Interviewer: The target is ATP synthase subunit delta from Lactobacillales: MKLSKYEVGKRYGKAIFELAVENDCLAQTHQELLELKSIFEKMPEIGLLLTDVRLDTTKKQAIVDVLTKDCSNLVKESAQVIFENSRFVEFPYIVDSFTKLYNEEFAILEGTVITAVPLSAQQKAKLEEKILAKFGLKSAELKEIVDPSIIGGVIVEANHQVIDGSLKTQLENIKAKLL

The starting antibody Fv, numbered sequentially along each chain, is: VH: EVQLVQSGAEVKKPGASVKVSCKASGYTITDYAIYWVRQAPGQGLEWIGEIDLELDTINFNEKFKSRATLTVDTSTSTAYLELSSLRSEDTAVYYCARVGRDTYWGQGTLVTVSS VL: DIQMTQSPSSLSASVGDRVTITCKASQNILFALAWFQQKPGKAPKGLIRSADTLESGVPSRFSGSGSGTDFTLTISSLQPEDFATYYCQQYFSFPYTFGQGTKVEIK

Structure prediction before any mutation:
Amino acid sequence: MKLSKYEVGKRYGKAIFELAVENDCLAQTHQELLELKSIFEKMPEIGLLLTDVRLDTTKKQAIVDVLTKDCSNLVKESAQVIFENSRFVEFPYIVDSFTKLYNEEFAILEGTVITAVPLSAQQKAKLEEKILAKFGLKSAELKEIVDPSIIGGVIVEANHQVIDGSLKTQLENIKAKLL
Amino acid sequence: EVQLVQSGAEVKKPGASVKVSCKASGYTITDYAIYWVRQAPGQGLEWIGEIDLELDTINFNEKFKSRATLTVDTSTSTAYLELSSLRSEDTAVYYCARVGRDTYWGQGTLVTVSS
Amino acid sequence: DIQMTQSPSSLSASVGDRVTITCKASQNILFALAWFQQKPGKAPKGLIRSADTLESGVPSRFSGSGSGTDFTLTISSLQPEDFATYYCQQYFSFPYTFGQGTKVEIK
């Protein structure tokens, strides 16, 4: 029974996503898959060639090796499985399915930054860089909320986590300990 | 043994349609792409298109896209090329081929388009 | 469309000669190149795929080489049954295209 391109993409994309979660490399894996997808979009012939029975397996393998030479072992191994199952025609759909799961994990995690005073552009850029690194995001959408009641410091809400570095919370914690 | 057997010669008038059959035996027809290629008298080979049931794709040479239809009847293991709005320059031998590590060709079907 | 240009268009040769036919693609096709032999009144016969891999049952006197845009079919010692027309075909990108053919005739 032949699977549709959507069904193939969903199954392979989910499998790769789960492996990337288990190995704590979601962001790197996503970046590498997106880079590979761009090659297949620019040269869609590659997907057809990798499944073409007239092309020798050794020559197809050489193409796969060149495409993935700079990729992580997880992506190399994933590409090898896709190749061995003749699924590279569906590769863009596989990446799209991975991306959907990636975005579900992190898209609901839009970042909110709560500060006592407005951040400068330089301060925003530095904070975004730290959040990208901490949560493994490729890009961040940070909504700034200025709330003088926190007195000072920064509260970051992203990835269903709250990192509260506000002066208000530090004072409330000291107060709670004196009781 | 892999074998492709095509339907017999056809004589058609301009404006008519022709449907050439290609019966496959010795393998599962859904496992390989089927090419259609034609050869006008004294001329070279011209790729018309392919149908690939494994990939669920049909691809045409743009020259034929508006007039050609490729189908496969899996119950009879038979591929079909239908070419409509025939012109005298469509006079040719039409071949089917199963393409893989080894290539198998039908014997050819002469289609003559004349008034 | 990718144009496939064969050289020469025809040649005359004697039994035992080494024959070389070239095929040039208008753009890089990697190694997605096949060679076919056709005798008058007959269907084509597959010779080579992947630029250099012989199909089953093809005599070892046939060989292919090349990648990218320039490809060569060589018959190391021409036999009487090798007088035919030879076609290259690219299968890198749709529409797949054939070269115009090279007729190998007896001298």

Designer: The structures and binding effects here may be plausible, but all are computed and none is measured.

Interviewer: VL F31 rests against target K59. Is VL F31->H an upgrade?

Designer: No, a predicted downgrade, so the starting design stays the baseline. The mutant has no reliable placement on the target. Histidine's smaller, more polar ring probably covers the lysine's hydrocarbon stem less well.

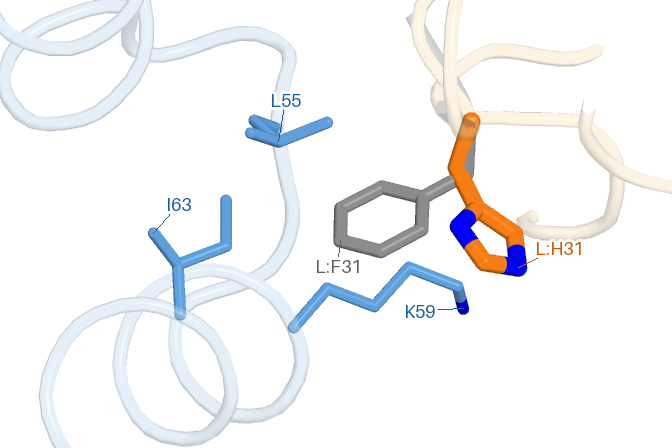
VL F31->H beside target L55, K59 and I63, with the old side chain gray, the new one orange and target residues blue. Only one of the repeated predictions is pictured each time, with dashes for its possible hydrogen bonds; the text goes by what most predictions agree on, which may be fewer bonds.

Interviewer: VH D56 grazes target K2, while VL S50 contacts target L55 and D56, hydrogen-bonding to the latter's backbone. Is VH D56->N with VL S50->G neutral for binding?

Designer: No, it's predicted to be detrimental, and the new contacts are uncertain. Losing serine's hydroxyl could explain it, though either change may be responsible.

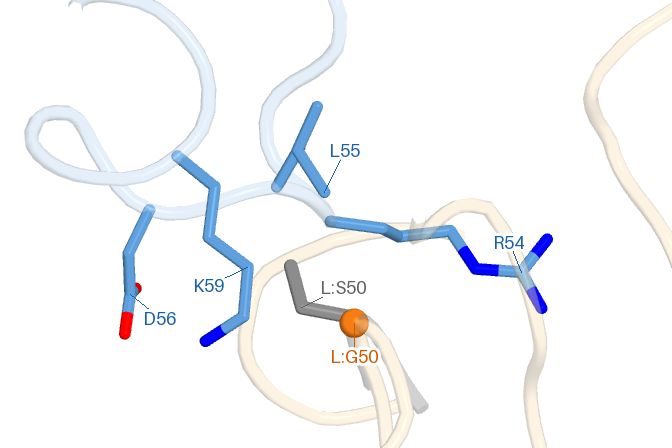
VL S50->G beside target R54, L55, D56 and K59.

Interviewer: VH Y35 hydrogen-bonds to target R54, VL L30 touches target I63, and VL S93 hydrogen-bonds to target E45. After VH Y35->L, VL L30->M and VL S93->R, does the binder attach better?

Designer: No, it's expected to attach far less well. No dependable structure emerges, but removing both hydrogen-bonding hydroxyls is a plausible cause.

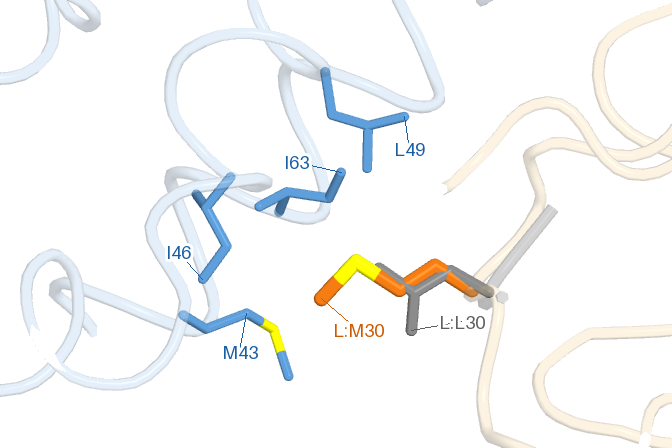
VL L30->M beside target M43, I46, L49 and I63.

Interviewer: VL T53 touches and hydrogen-bonds to target D56. Predict the effect of VL T53->N on complex formation.

Designer: It's predicted to be strongly disfavoured, with no clear binding geometry. Asparagine can also hydrogen-bond, so threonine's particular reach and branched shape probably matter.

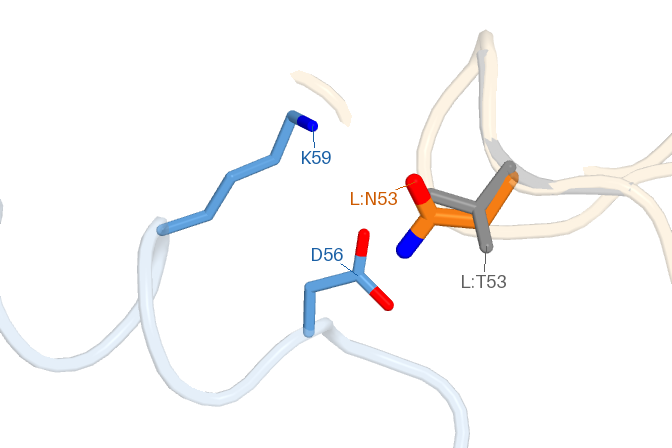
VL T53->N beside target D56 and K59.

Interviewer: Is VL S50->L an upgrade on the serine lying against target L55 and D56?

Designer: No, a large predicted downgrade. Its contacts can't be trusted, but leucine's side chain cannot keep the hydrogen bond to the target backbone and may crowd that loop.

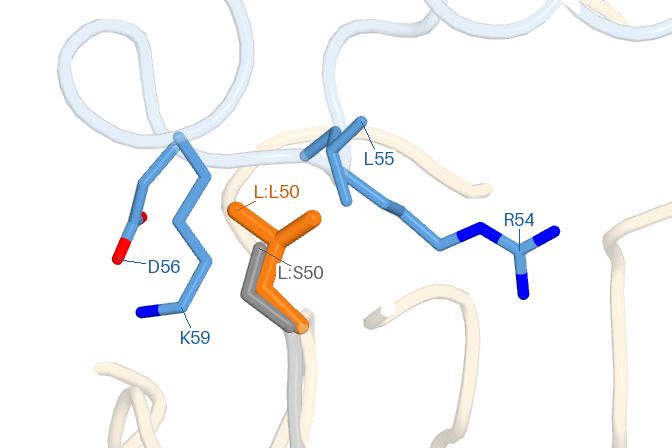
VL S50->L beside target R54, L55, D56 and K59.

Interviewer: VH G100 skims target V53 and R54. Framework residue VL R49 hydrogen-bonds to target R54's backbone and pairs with target D56, and VL F92 covers target M43, E45 and L49. Are VH G100->D, VL R49->Q and VL F92->R neutral together?

Designer: No, they're computed to be highly detrimental, leaving the complex ill defined. Giving up both a salt bridge and an aromatic contact may be the cause.

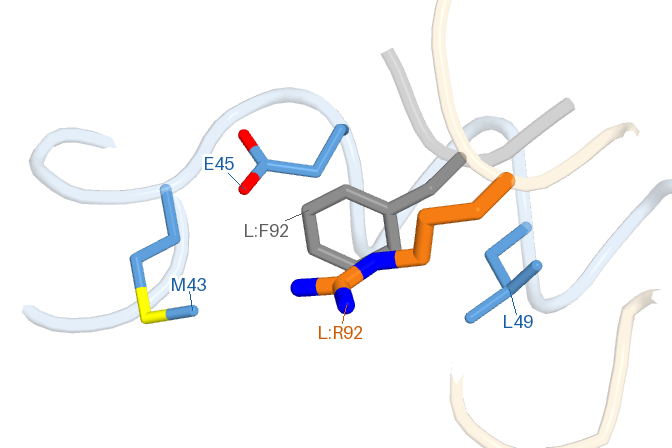
VL F92->R beside target M43, E45 and L49.

Interviewer: Back to VL F31, against target K59. Does the binder attach better after VL F31->W?

Designer: Yes, it's predicted to attach far better, and this becomes the baseline. Tryptophan keeps target K59 and reaches target A62, while VL Y91 gains contact with target L49. The broader ring probably covers more of the helix than phenylalanine or histidine can.

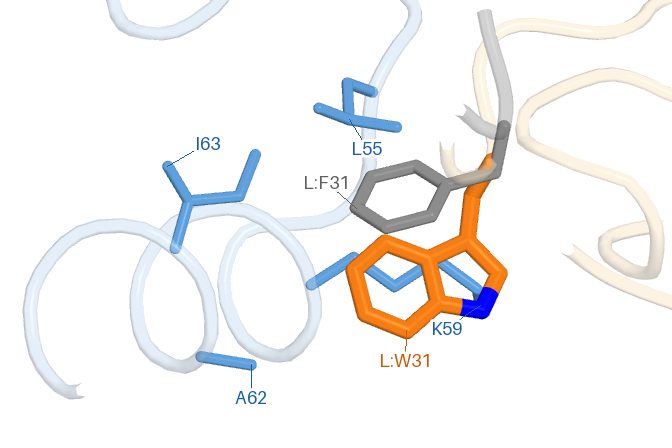
VL F31->W beside target L55, K59, A62 and I63.

Interviewer: VL L30 meets target I63, VL A32 brushes target L49 and L55, and VL F92 covers target M43, E45 and L49. Predict how VL L30->R, A32->G and F92->N affect complex formation.

Designer: It's predicted to be heavily disfavoured, with no settled arrangement. Together the changes likely strip nonpolar cover from a largely hydrophobic patch.

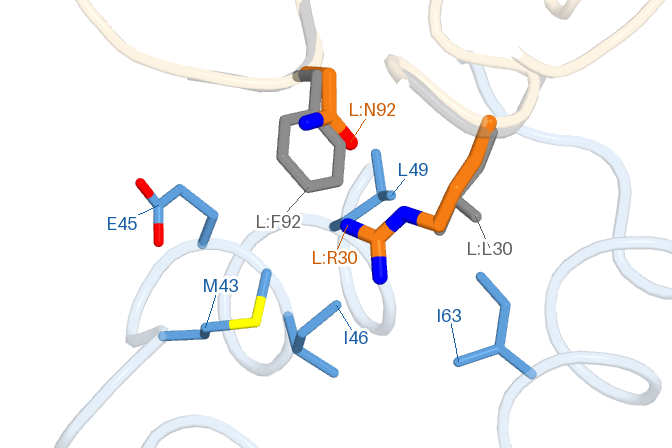
VL F92->N and L30->R beside target M43, E45, L49 and I63.

Interviewer: VH L55 just reaches target L48, VL Y91 contacts target L49, D52 and R54, and VL F92 sits on target M43, E45 and L49. Is VH L55->P with VL Y91->F and F92->E an upgrade?

Designer: No, a steep predicted downgrade, without a trustworthy structure. Glutamate may repel target E45, and proline may distort its own loop, but the effects can't be separated.

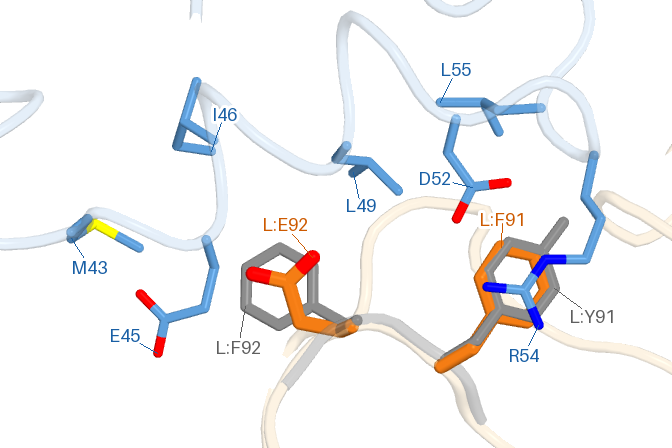
VL Y91->F and F92->E beside target M43, E45, L49, D52 and R54.

Interviewer: In the baseline, VL S50 holds target L55 and D56, and its backbone hydrogen-bonds to target K59. Is VL S50->K neutral?

Designer: No, it's modelled as very detrimental, and its placement is unresolved. Although target D56 is acidic, lysine is probably too long here and may repel target K59.

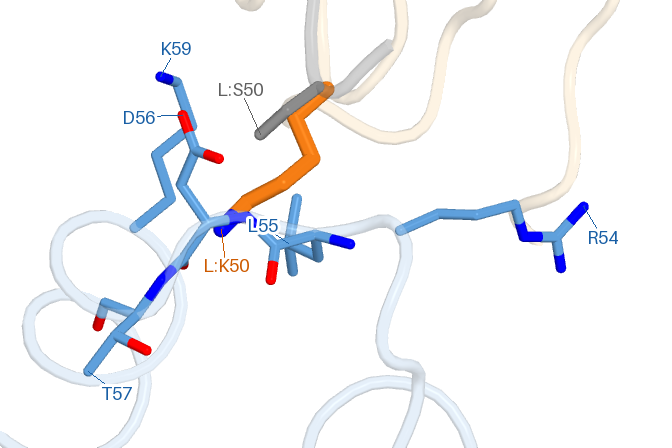
VL S50->K beside target R54, L55, D56 and K59.

Interviewer: VH G100 lightly meets target V53 and R54, VL L30 touches target I63, and VL W31 covers target K59 and A62. Does VH G100->D with VL L30->Y and W31->N improve attachment?

Designer: No, predicted attachment is much poorer. The new contacts are unknown. Losing the tryptophan is a likely contributor, given its benefit alone.

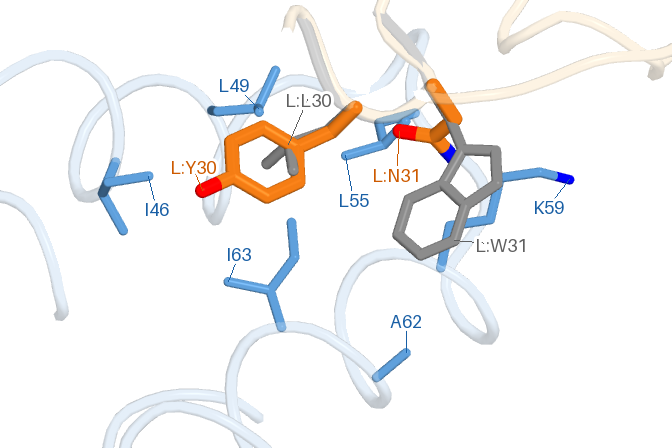
VL W31->N and L30->Y beside target L55, K59, A62 and I63.

Interviewer: VH T57 has no lasting target contact, while VL R49 grips target R54 and forms a salt bridge with target D56. Predict the effect of VH T57->M with VL R49->E.

Designer: Complex formation is predicted to be favoured, and both changes join the baseline. Methionine reaches target L48, and glutamate lies against target R54. VH R101 takes over the salt bridge to target D56. VL S50 adds hydrogen bonds to target D56 and R54's backbone, while VL F92 loses target M43. The gain could come from the new hydrophobic contact, a better charge match with target R54, or both.

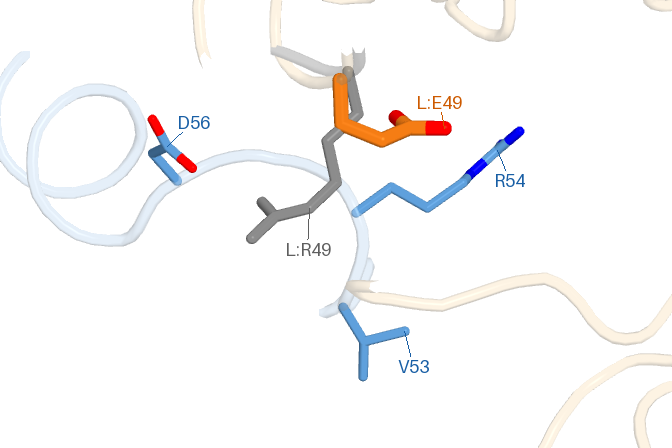
VL R49->E beside target V53, R54 and D56.

Interviewer: VH G100 still grazes target V53 and R54, and VL S50 now engages target R54, L55, D56 and K59. Is VH G100->R with VL S50->P an upgrade?

Designer: No, a major predicted downgrade, with no convincing fit. Proline cannot donate serine's hydrogen bonds, and arginine may repel target R54.

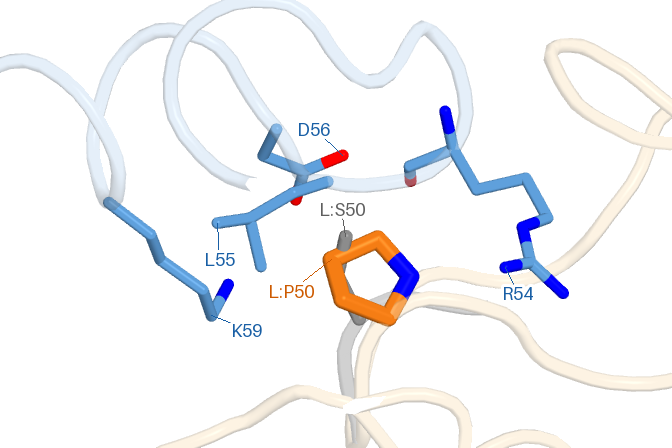
VL S50->P beside target R54, L55, D56 and K59.

Interviewer: VL W31 leans on target K59, VL S50 hydrogen-bonds to target R54 and D56, and VL F92 touches target E45 and L49. Are VL W31->E, S50->E and F92->M neutral?

Designer: No, they're predicted to be severely detrimental. The geometry is uncertain, but aromatic surface is lost, and the glutamates may repel target D56.

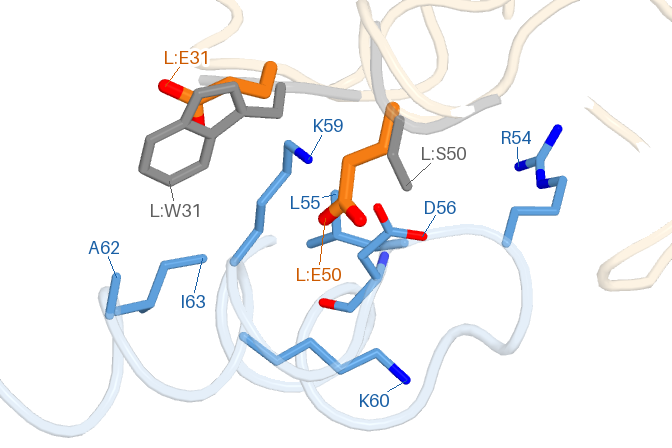
VL S50->E and W31->E beside target R54, D56, K59 and I63.

Interviewer: With only VL W31->L, replacing the ring against target K59, does the binder attach better?

Designer: No, it's expected to attach much less well, and it can't be placed reliably. Hydrophobicity alone seems insufficient where a broad, flat ring fits.

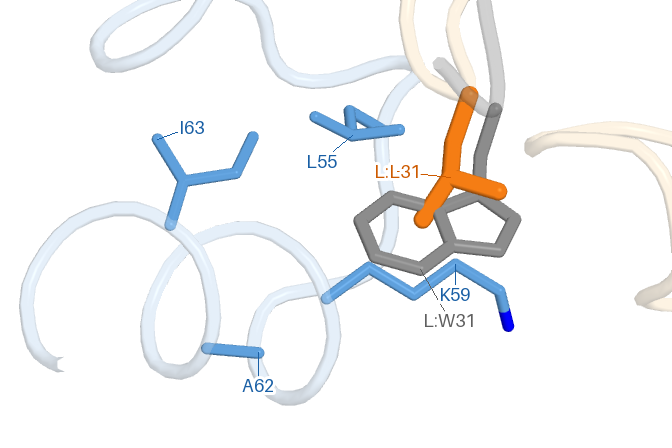
VL W31->L beside target L55, K59, A62 and I63.

Interviewer: VH V99 touches target R54, VH T103 makes no consistent contact, and VL Y91 meets target L49, D52 and R54. Predict the effect of VH V99->Y, VH T103->I and VL Y91->F.

Designer: Complex formation is predicted to be favoured, so all three enter the baseline. VH Y99 lies against target D52 and R54 and hydrogen-bonds to that aspartate. VH I103 reaches target R54, and VL F91 adds target L55. Together they probably enclose the loop more snugly. None earns sole credit, and VL Y91->F also appears in an earlier losing mutant.

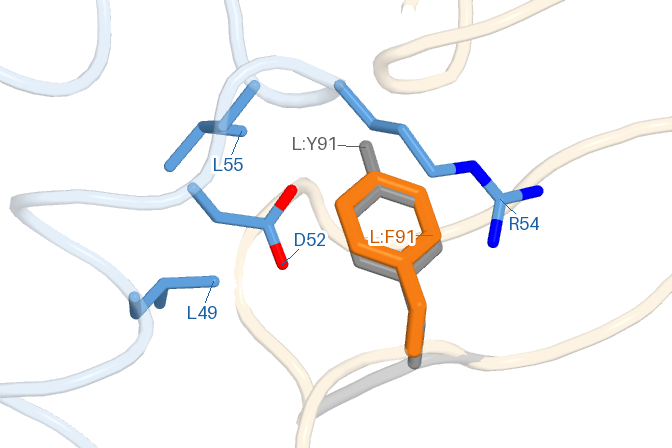
VL Y91->F beside target L49, D52, R54 and L55.

Interviewer: VH M57 rests on target L48, VH Y99 holds target D52 and R54, and VL E49 now forms a salt bridge with target R54. Is VH M57->I with VH Y99->W and VL E49->R an upgrade?

Designer: No, a large predicted downgrade. Isoleucine hardly reaches target L48, while tryptophan keeps tyrosine's contacts. VL R49 pairs with target D56 in place of VH R101. VL Q89 loses its hydrogen bond to target R54, and VL F92 leaves target E45.

There are gains too: target R54 finds a salt bridge with VL E55 and a hydrogen bond with VH G100's backbone, and VL F94 meets target L48. This mixed exchange doesn't explain so large a drop, though restoring a positive charge beside target R54 may contribute.

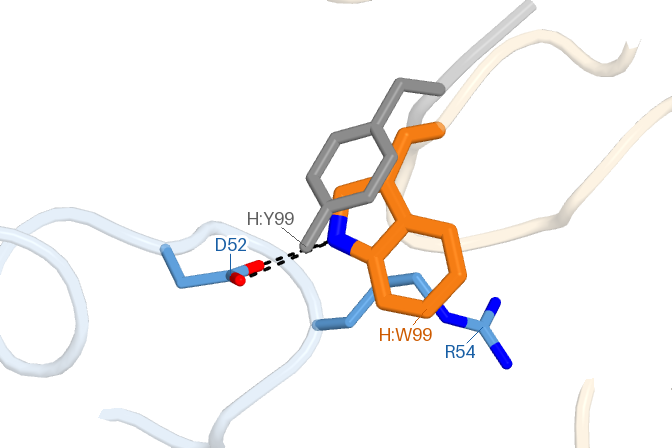
VH Y99->W beside target D52 and R54.

Interviewer: Which design comes out best overall?

Designer: The one with VH T57->M, V99->Y and T103->I, plus VL F31->W, R49->E and Y91->F. It is predicted to bind far better than the start, with a confidently modelled interface: VH: EVQLVQSGAEVKKPGASVKVSCKASGYTITDYAIYWVRQAPGQGLEWIGEIDLELDMINFNEKFKSRATLTVDTSTSTAYLELSSLRSEDTAVYYCARYGRDIYWGQGTLVTVSS VL: DIQMTQSPSSLSASVGDRVTITCKASQNILWALAWFQQKPGKAPKGLIESADTLESGVPSRFSGSGSGTDFTLTISSLQPEDFATYYCQQFFSFPYTFGQGTKVEIK

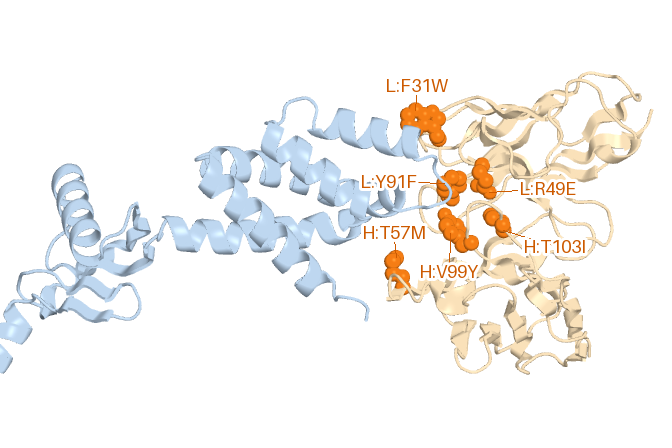
The whole final complex, with the target pale blue, the binder pale orange and side chains that differ from the start as orange spheres.

Interviewer: What does this target want from a binder?

Designer: The predictions favour a close wrap around the target loop from D52 to D56. Target R54 is surrounded by aromatic VH Y99 and VL F91, nonpolar VH I103, acidic VL E49 and hydrogen-bonding VL Q89, though the changes there are supported only in combination. Target D56 takes the small hydroxyl side chains of VL S50 and T53, plus a positive partner in VH R101.

On the neighbouring helices, they favour nonpolar cover. The clearest case is a broad aromatic, VL W31, against target K59. VL L30 meets target I63, VL F92 covers target M43, E45 and L49, and VH M57 reaches target L48.

They argue against bulky residues in place of VL S50, asparagine for VL T53, and smaller side chains for VL W31. Replacing VL L30, VL F92 or VH G100 also looks risky, but that evidence comes only from mutants with several changes.